The target was Slx1 from Apis, a subunit of a structure-specific endonuclease. Its binding site combined an exposed strand edge with the helices and loops around it, and the starting design was a minibinder of 69 residues. All structures and outcomes described here were computed rather than measured, so every effect on binding is a prediction.

Target sequence: MENSEVIEHFYGVYLLYSMNPQFKGRIYVGFTVDPCRRLKEHNAGKEHKGARKTSDKGPWNMVLIIHGFLNKTSALRFEWAWQHPHKSRRLKHIYVSNAKKKLQQKRKIRFHLSVLSEMLKIGPWCRLPLTIRWLDYEFYEEYYSLVAS

Starting binder sequence: MREPIDVPLNPPPAARRIARRLGISEAEGNFIVTQAKQILGVDDAESLSDAELRRLHRRYLRLLGFNER

The two are predicted to dock like this:
């Protein structure tokens, strides 16, 4: 039963939100095979395996993680699209064309939640048996108010 | 108090049936169906024994048991 002991088959795409008053509203979209360890790494900084973009802007809280991707490549494609909605043909319709508004829009968690909601409506992702695990109740409420409207 | 909220999206019917069979949530059942395919190469997770299904469920608890830490 060798394969039951391997943890390499978990593929999660997650959203972080900065709790630091100096960086309030900053977010990070990432990929992991071990979400608990990855959050600790982000909060430890780049000298302890954290990402450059998240270093010195902690503490970070994980808002949600999406899992259930069938392979690593599928999860990485999802992560990339969520990070770059302006470059995805499937997502261009939600992106504001004004460059200044695009920058402001990208810094707001509401924008990233709206991108997520649109991604989950389009193929191939709408057909995948994904699960959203919500770790932040307030943003959970905000997301579902967005999709209801 | 810090319990996560799991929202399964497009769970296959097998996920619900496995959840009932094991007495767990549909989200946990959905995880098991996916892991059966990825780890064991089994497209029909319901063909697995209860022991095999519970082994996959322990992976869920290990990887996603954030509310217990």
């Amino acid at each position: 039963m060798e394969n039951s002991e391997v943890i390499e088959h978990f593929y999660g795409v997650y959203l972080l939100y900065s709790m630091n008053p100096q960086f309030k509203g900053r977010i990070y979209v990432g990929f992991t095979v071990d979400p608990c360890r990855r959050l600790k790494e982000h909060n430890a900084g780049k000298e302890h395996k954290g990402a450059r973009k998240t270093s010195d802007k902690g503490p970070w809280n994980m808002v949600l993680i999406i899992h259930g991707f069938l392979n690593k490549t599928s999860a990485l494609r999802f992560e990339w699209a969520w990070q770059h909605p302006h470059k995805s043909r499937r997502l261009k319709h939600i992106y504001v064309s004004n460059a200044k508004k695009k920058l402001q829009q990208k810094r707001k968690i509401r924008f990233h939640l709206s991108v997520l909601s649109e991604m989950l409506k389009i193929g191939p992702w709408c057909r995948l048996p994904l699960t959203i695990r919500w770790l932040d109740y307030e943003f959970y409420e905000e997301y579902y108010s967005l999709v209801a409207s | 108090m810090r319990e996560p909220i799991d929202v399964p999206l497009n769970p296959p019917p097998a996920a619900r049936r496995i959840a009932r069979r094991l007495g767990i949530s549909e989200a946990e059942g959905n995880f098991i169906v996916t892991q059966a395919k990825q780890i064991l190469g089994v497209d029909d997770a319901e063909s697995l024994s209860d022991a095999e299904l519970r082994r996959l469920h322990r992976r869920y608890l290990r990887l996603l048991g954030f509310n217990e830490r």

In the starting design, which served as the first baseline, binder I5, V7 and L9 formed backbone hydrogen bonds with target W134, I132 and L130. Binder helix 2 lay against target H9, F10 and the G68 to L70 loop, while binder D6, Y60 and L64 converged on target R133.

Modelling estimated that P12L diminished binding. In the loop after the binder's strand, proline had only grazed target P129, whereas leucine packed against it. Elsewhere, binder N30 lost its hydrogen bond to target T131 and binder I39 left target H9, losses that may have outweighed the added hydrophobic contact.

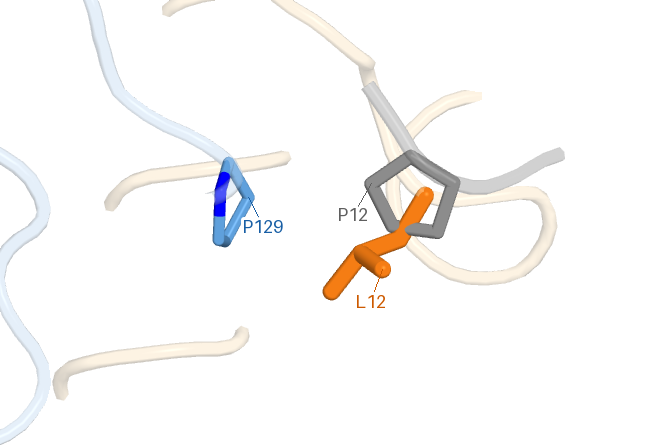
The P12L substitution beside target P129, with the old side chain in gray, the new one in orange and the target in blue. Only one of the repeated predictions is pictured each time, with dashes for its possible hydrogen bonds; some don't hold up in repeat predictions, and the text doesn't count them.

Under the P8K variant, interaction with the target was predicted to be disfavoured. Neither residue at this strand position made much contact with target L130 or T131, so the added charge found no evident partner. Binder D6 and N10 gained packing, but N30 lost its hydrogen bond to the backbone of target P129.

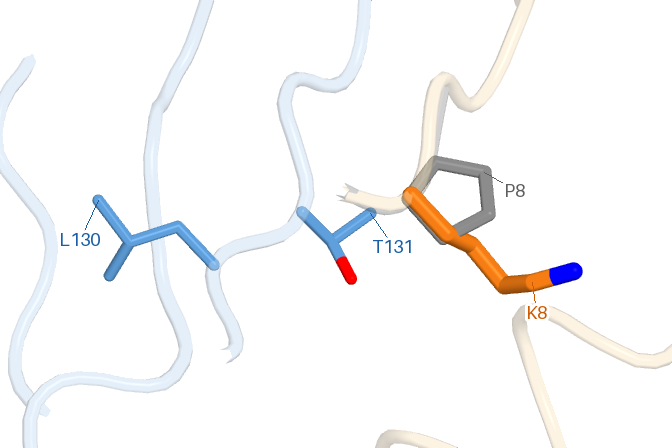
The P8K substitution beside target L130 and T131.

Engineered into the baseline, L9E+N30D greatly loosened predicted binding, and the binder could not be placed reliably. Binder L9 had rested on target L120, L130 and I132, while N30, in helix 2, had hydrogen-bonded to target P129 and T131. Burying a carboxylate among hydrophobic side chains was plausibly costly, although the two substitutions were not separated.

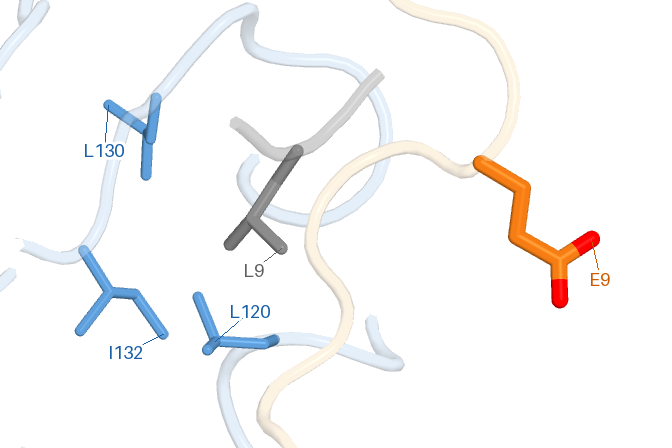
L9E, laid onto the earlier design's pose, with target L120, L130 and I132.

The modelled interaction made by the Q38T variant gained strength over the baseline. In helix 2, glutamine had hydrogen-bonded to the backbone of target F69 and L70. Threonine kept the packing on L70 and bonded instead to target H9, while binder T34 and K37 gained contact with target P129 and L70, respectively. The shorter side chain may have let the helix settle more closely. This variant became the baseline.

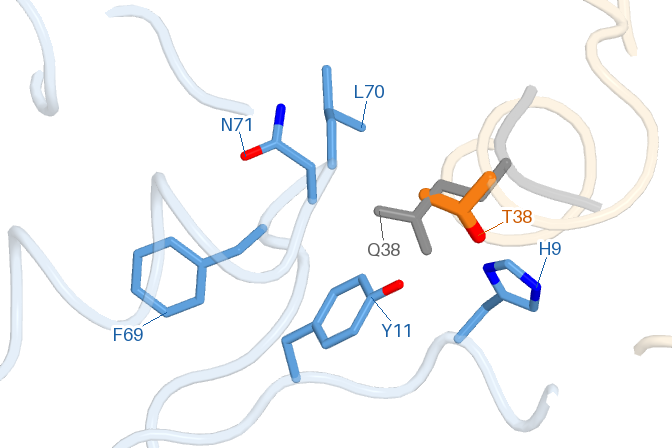
The Q38T substitution among target H9, Y11, F69, L70 and N71.

L9M+L64S was expected to weaken the complex. Methionine preserved the strand pairing and the packing on target L130 and I132, but lost target L120. In helix 3, serine gave up leucine's packing on target F10, H67 and R133, along with the backbone hydrogen bond to R133. Either loss of hydrophobic contact could have contributed.

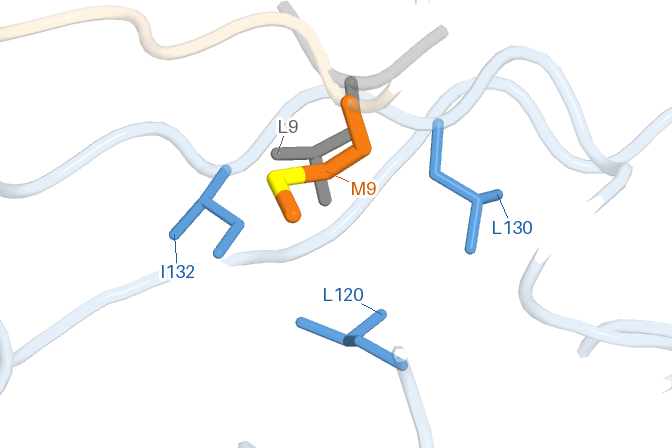
The L9M substitution with target L120, L130 and I132.

The calculations estimated that Q35H+R59H diminished binding. In helix 2, binder H35 exchanged glutamine's hydrogen bond to the backbone of target H9 for packing on target G68. In helix 3, H59 reached target V6, where arginine had made little contact. Binder F31 and K37 also parted from target F10 and L70, suggesting a less well seated helix 2.

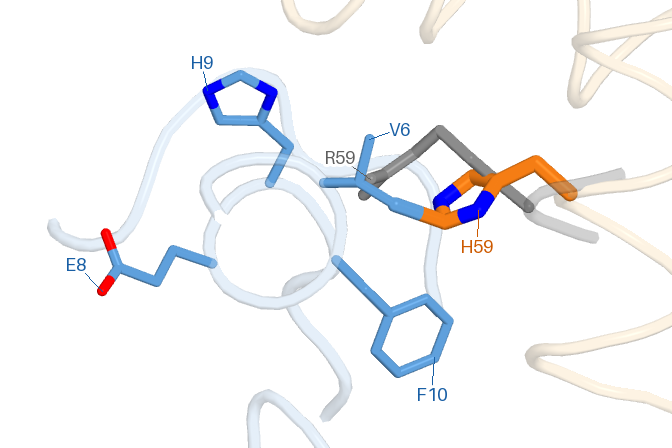
The R59H substitution near target V6, E8, H9 and F10.

With N30D+L64P, the predicted interaction was disfavoured. Binder D30 kept the hydrogen bond to target T131 but lost that to the P129 backbone, consistent with aspartate lacking the amide donor of asparagine. Binder P64 retained the backbone bond to target R133, but its packing moved from target F10, H67 and R133 to P35, C36 and L135. Proline may also have strained helix 3.

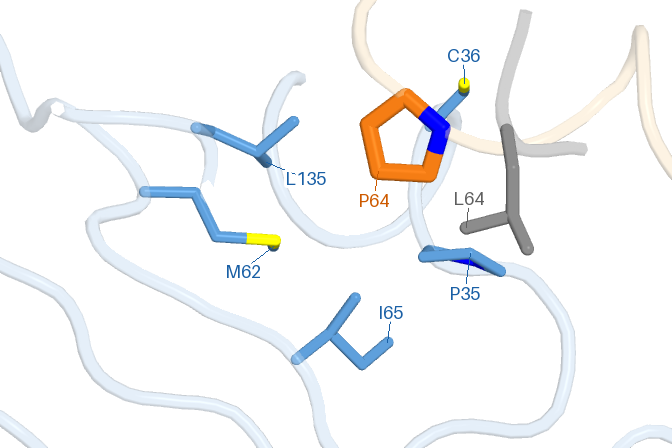
L64P, with the old binder laid onto the new pose, among target P35, C36, M62, I65 and L135.

Introduced into the baseline, N10L+Y60A sharply loosened computed binding. The binder's loop residue N10 had hydrogen-bonded to the backbone of target R127, and Y60, in helix 3, to target R133. Neither new side chain could form such bonds, but without a dependable model of the complex the cause remained uncertain.

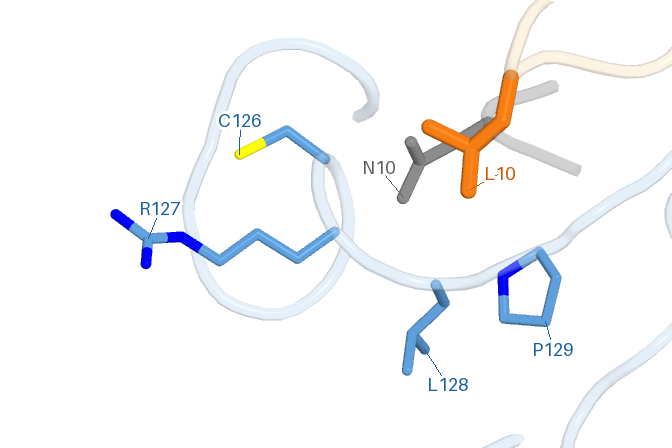
The N10L substitution beside target C126, R127, L128 and P129.

The interaction modelled for D6A+L64E lost much of the baseline's strength. Alanine removed the salt bridge between the binder's strand and target R133. Glutamate formed its own bridge to R133, but surrendered leucine's packing, and binder F31 also left target F10. The relocated charge pair apparently could not compensate for these combined losses.

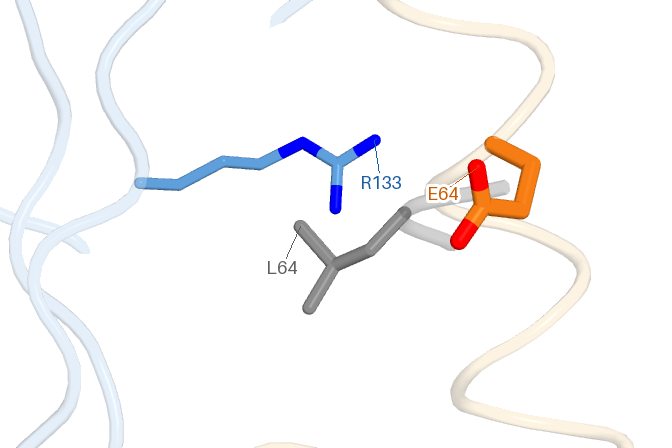
L64E and target R133, with the old binder laid onto the new pose.

L9I+A27R was expected to weaken the complex severely, and no trustworthy arrangement of the chains emerged. Isoleucine, branched nearer the backbone than leucine, may have fitted target L120, L130 and I132 poorly. Alternatively, arginine may have been too bulky for a helix 2 position where alanine had just brushed target T131.

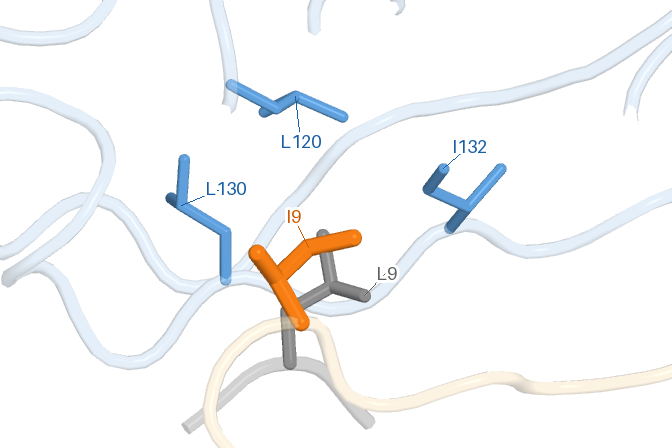
The L9I substitution with target L120, L130 and I132.

Modelling estimated that P12L+Y60F boosted binding. Binder L12 again packed on target P129, and F60 replaced tyrosine's hydrogen bond to target R133 with packing against it, a contact well suited to an aromatic ring. Binder L63 and F66 gained contact with target D34 and M62. Since P12L alone had fared worse, Y60F was the likelier contributor, but it was never tested alone and the baseline had since changed. Both substitutions were carried forward.

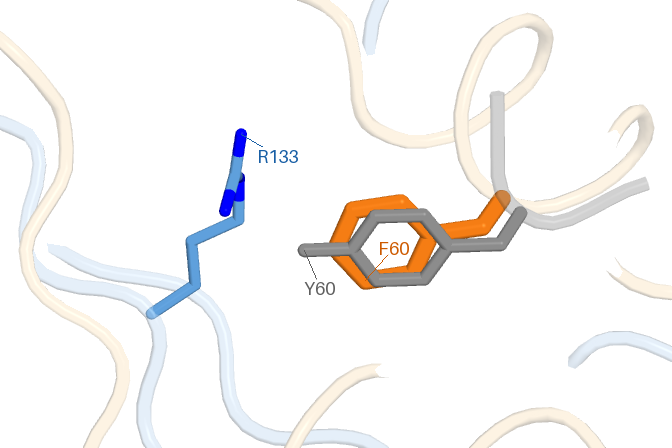
The Y60F substitution beside target R133.

Under the P8T+K37V variant, interaction with the target was predicted to be favoured. Threonine, a good strand former, made a hydrogen bond to target T131 that neither proline nor lysine had offered, while valine maintained the packing of helix 2 on target L70. Binder N10 shifted its hydrogen bonding from the backbone of target R127 to C126 and L128, although binder L9 lost packing on target L130 and I132. Neither substitution could be credited alone, and both entered the baseline.

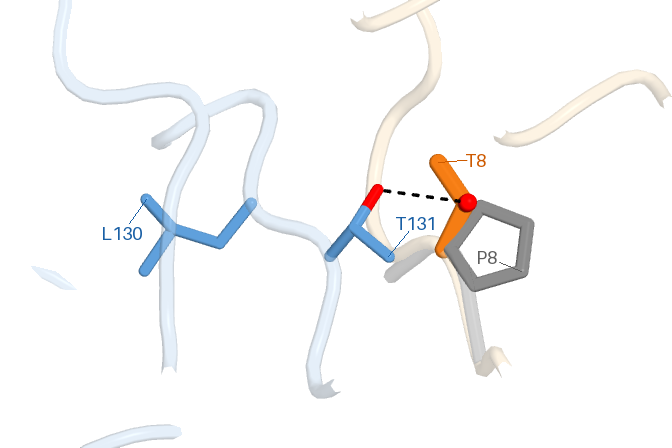
The P8T substitution beside target L130 and T131.

Built into this baseline, R2K+L12F roughly preserved predicted binding. Near the binder's N terminus, lysine lost arginine's packing on target Y137, whereas the larger phenylalanine kept target P129 and also reached target L70. The loss and gain may have cancelled, and the baseline was left as it was.

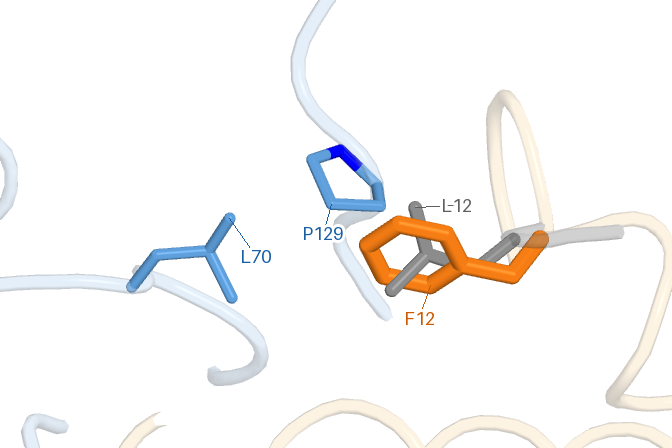
The L12F substitution with target L70 and P129.

The computed interaction made by the T38R variant lost strength against the baseline. Arginine retained contact with target H9, Y11 and L70 and added hydrogen bonds to Y11 and the L70 backbone. However, binder T34 lost its packing on target G68 and L70, and binder V37 also left L70. Like the original glutamine, the long side chain may have hindered close packing of its helix.

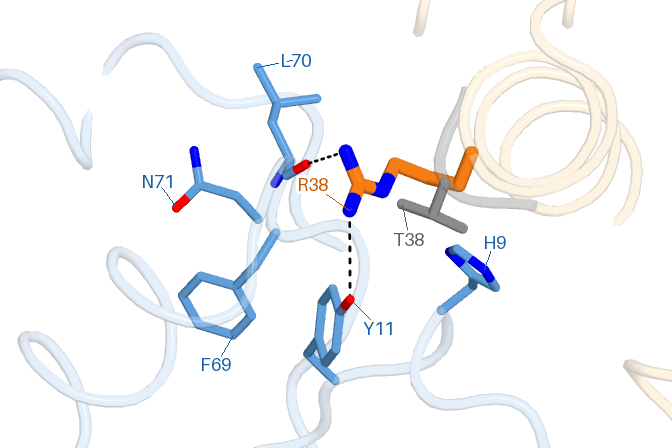
The T38R substitution among target H9, Y11, F69, L70 and N71.

D6E was expected to weaken the complex. Glutamate lengthened this strand side chain by one methylene group, yet kept both the salt bridge to target R133 and the packing on T131 and R133. The contacts therefore did not explain the result.

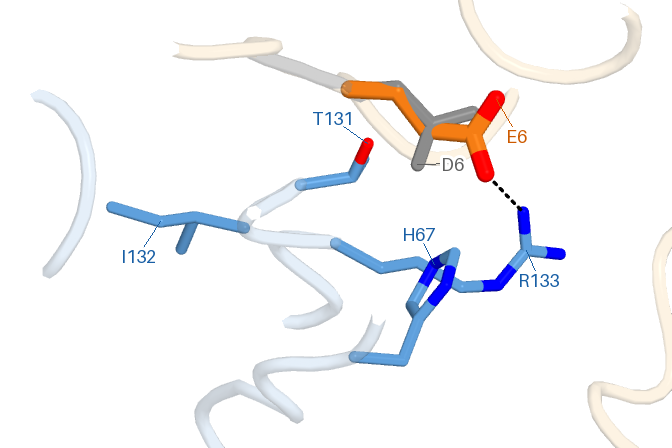
The D6E substitution with target H67, T131, I132 and R133.

The calculations estimated that L64M diminished binding. Methionine still packed on target F10, H67 and R133, but lacked the contact with target I65 and the backbone hydrogen bond to R133 that leucine made in this baseline. Leucine's branched, hydrophobic shape may have suited the pocket best, in keeping with the paired variants carrying serine, proline or glutamate here.

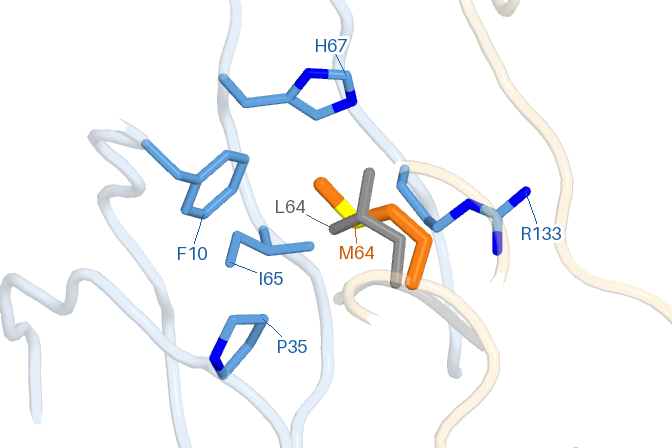
The L64M substitution among target F10, P35, I65, H67 and R133.

The best design overall thus carried P8T+P12L+K37V+Q38T+Y60F. It was predicted to bind far better than the starting design, and its interface was modelled with confidence.

Final binder sequence: MREPIDVTLNPLPAARRIARRLGISEAEGNFIVTQAVTILGVDDAESLSDAELRRLHRRFLRLLGFNER

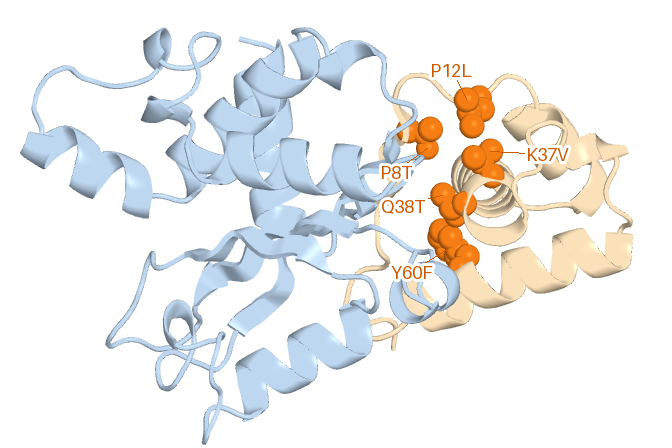
The whole final complex, with the target in pale blue, the binder in pale orange and the side chains that differ from the start as orange spheres.

Taken together, the predictions favoured a binder whose strand paired through I5, V7 and L9 with the target's edge from L130 to W134. Along that strand they preferred aspartate to glutamate at position 6, opposite target R133, and the best design had a hydrogen-bonding threonine at 8, leucine at 9 against target L120, and an amide just beyond at 10 to bond with the target backbone. In helix 2, they favoured a compact threonine at 38, with T34 and V37 lying on target L70 and N30 bonding to the backbone of target P129. In helix 3, the preferred arrangement set phenylalanine at 60 against target R133 and leucine at 64 against target F10, I65 and H67.

The predictions argued against long side chains at binder position 38, lysine at 8 and replacement of L64, even by methionine. With less certainty, because the evidence came from paired substitutions, they also argued against altering binder L9, making position 30 acidic, or removing the amide at 10 and the ring at 60. Extra contacts at a single position were not enough on their own, and they were best judged together with what the neighbouring residues kept or lost.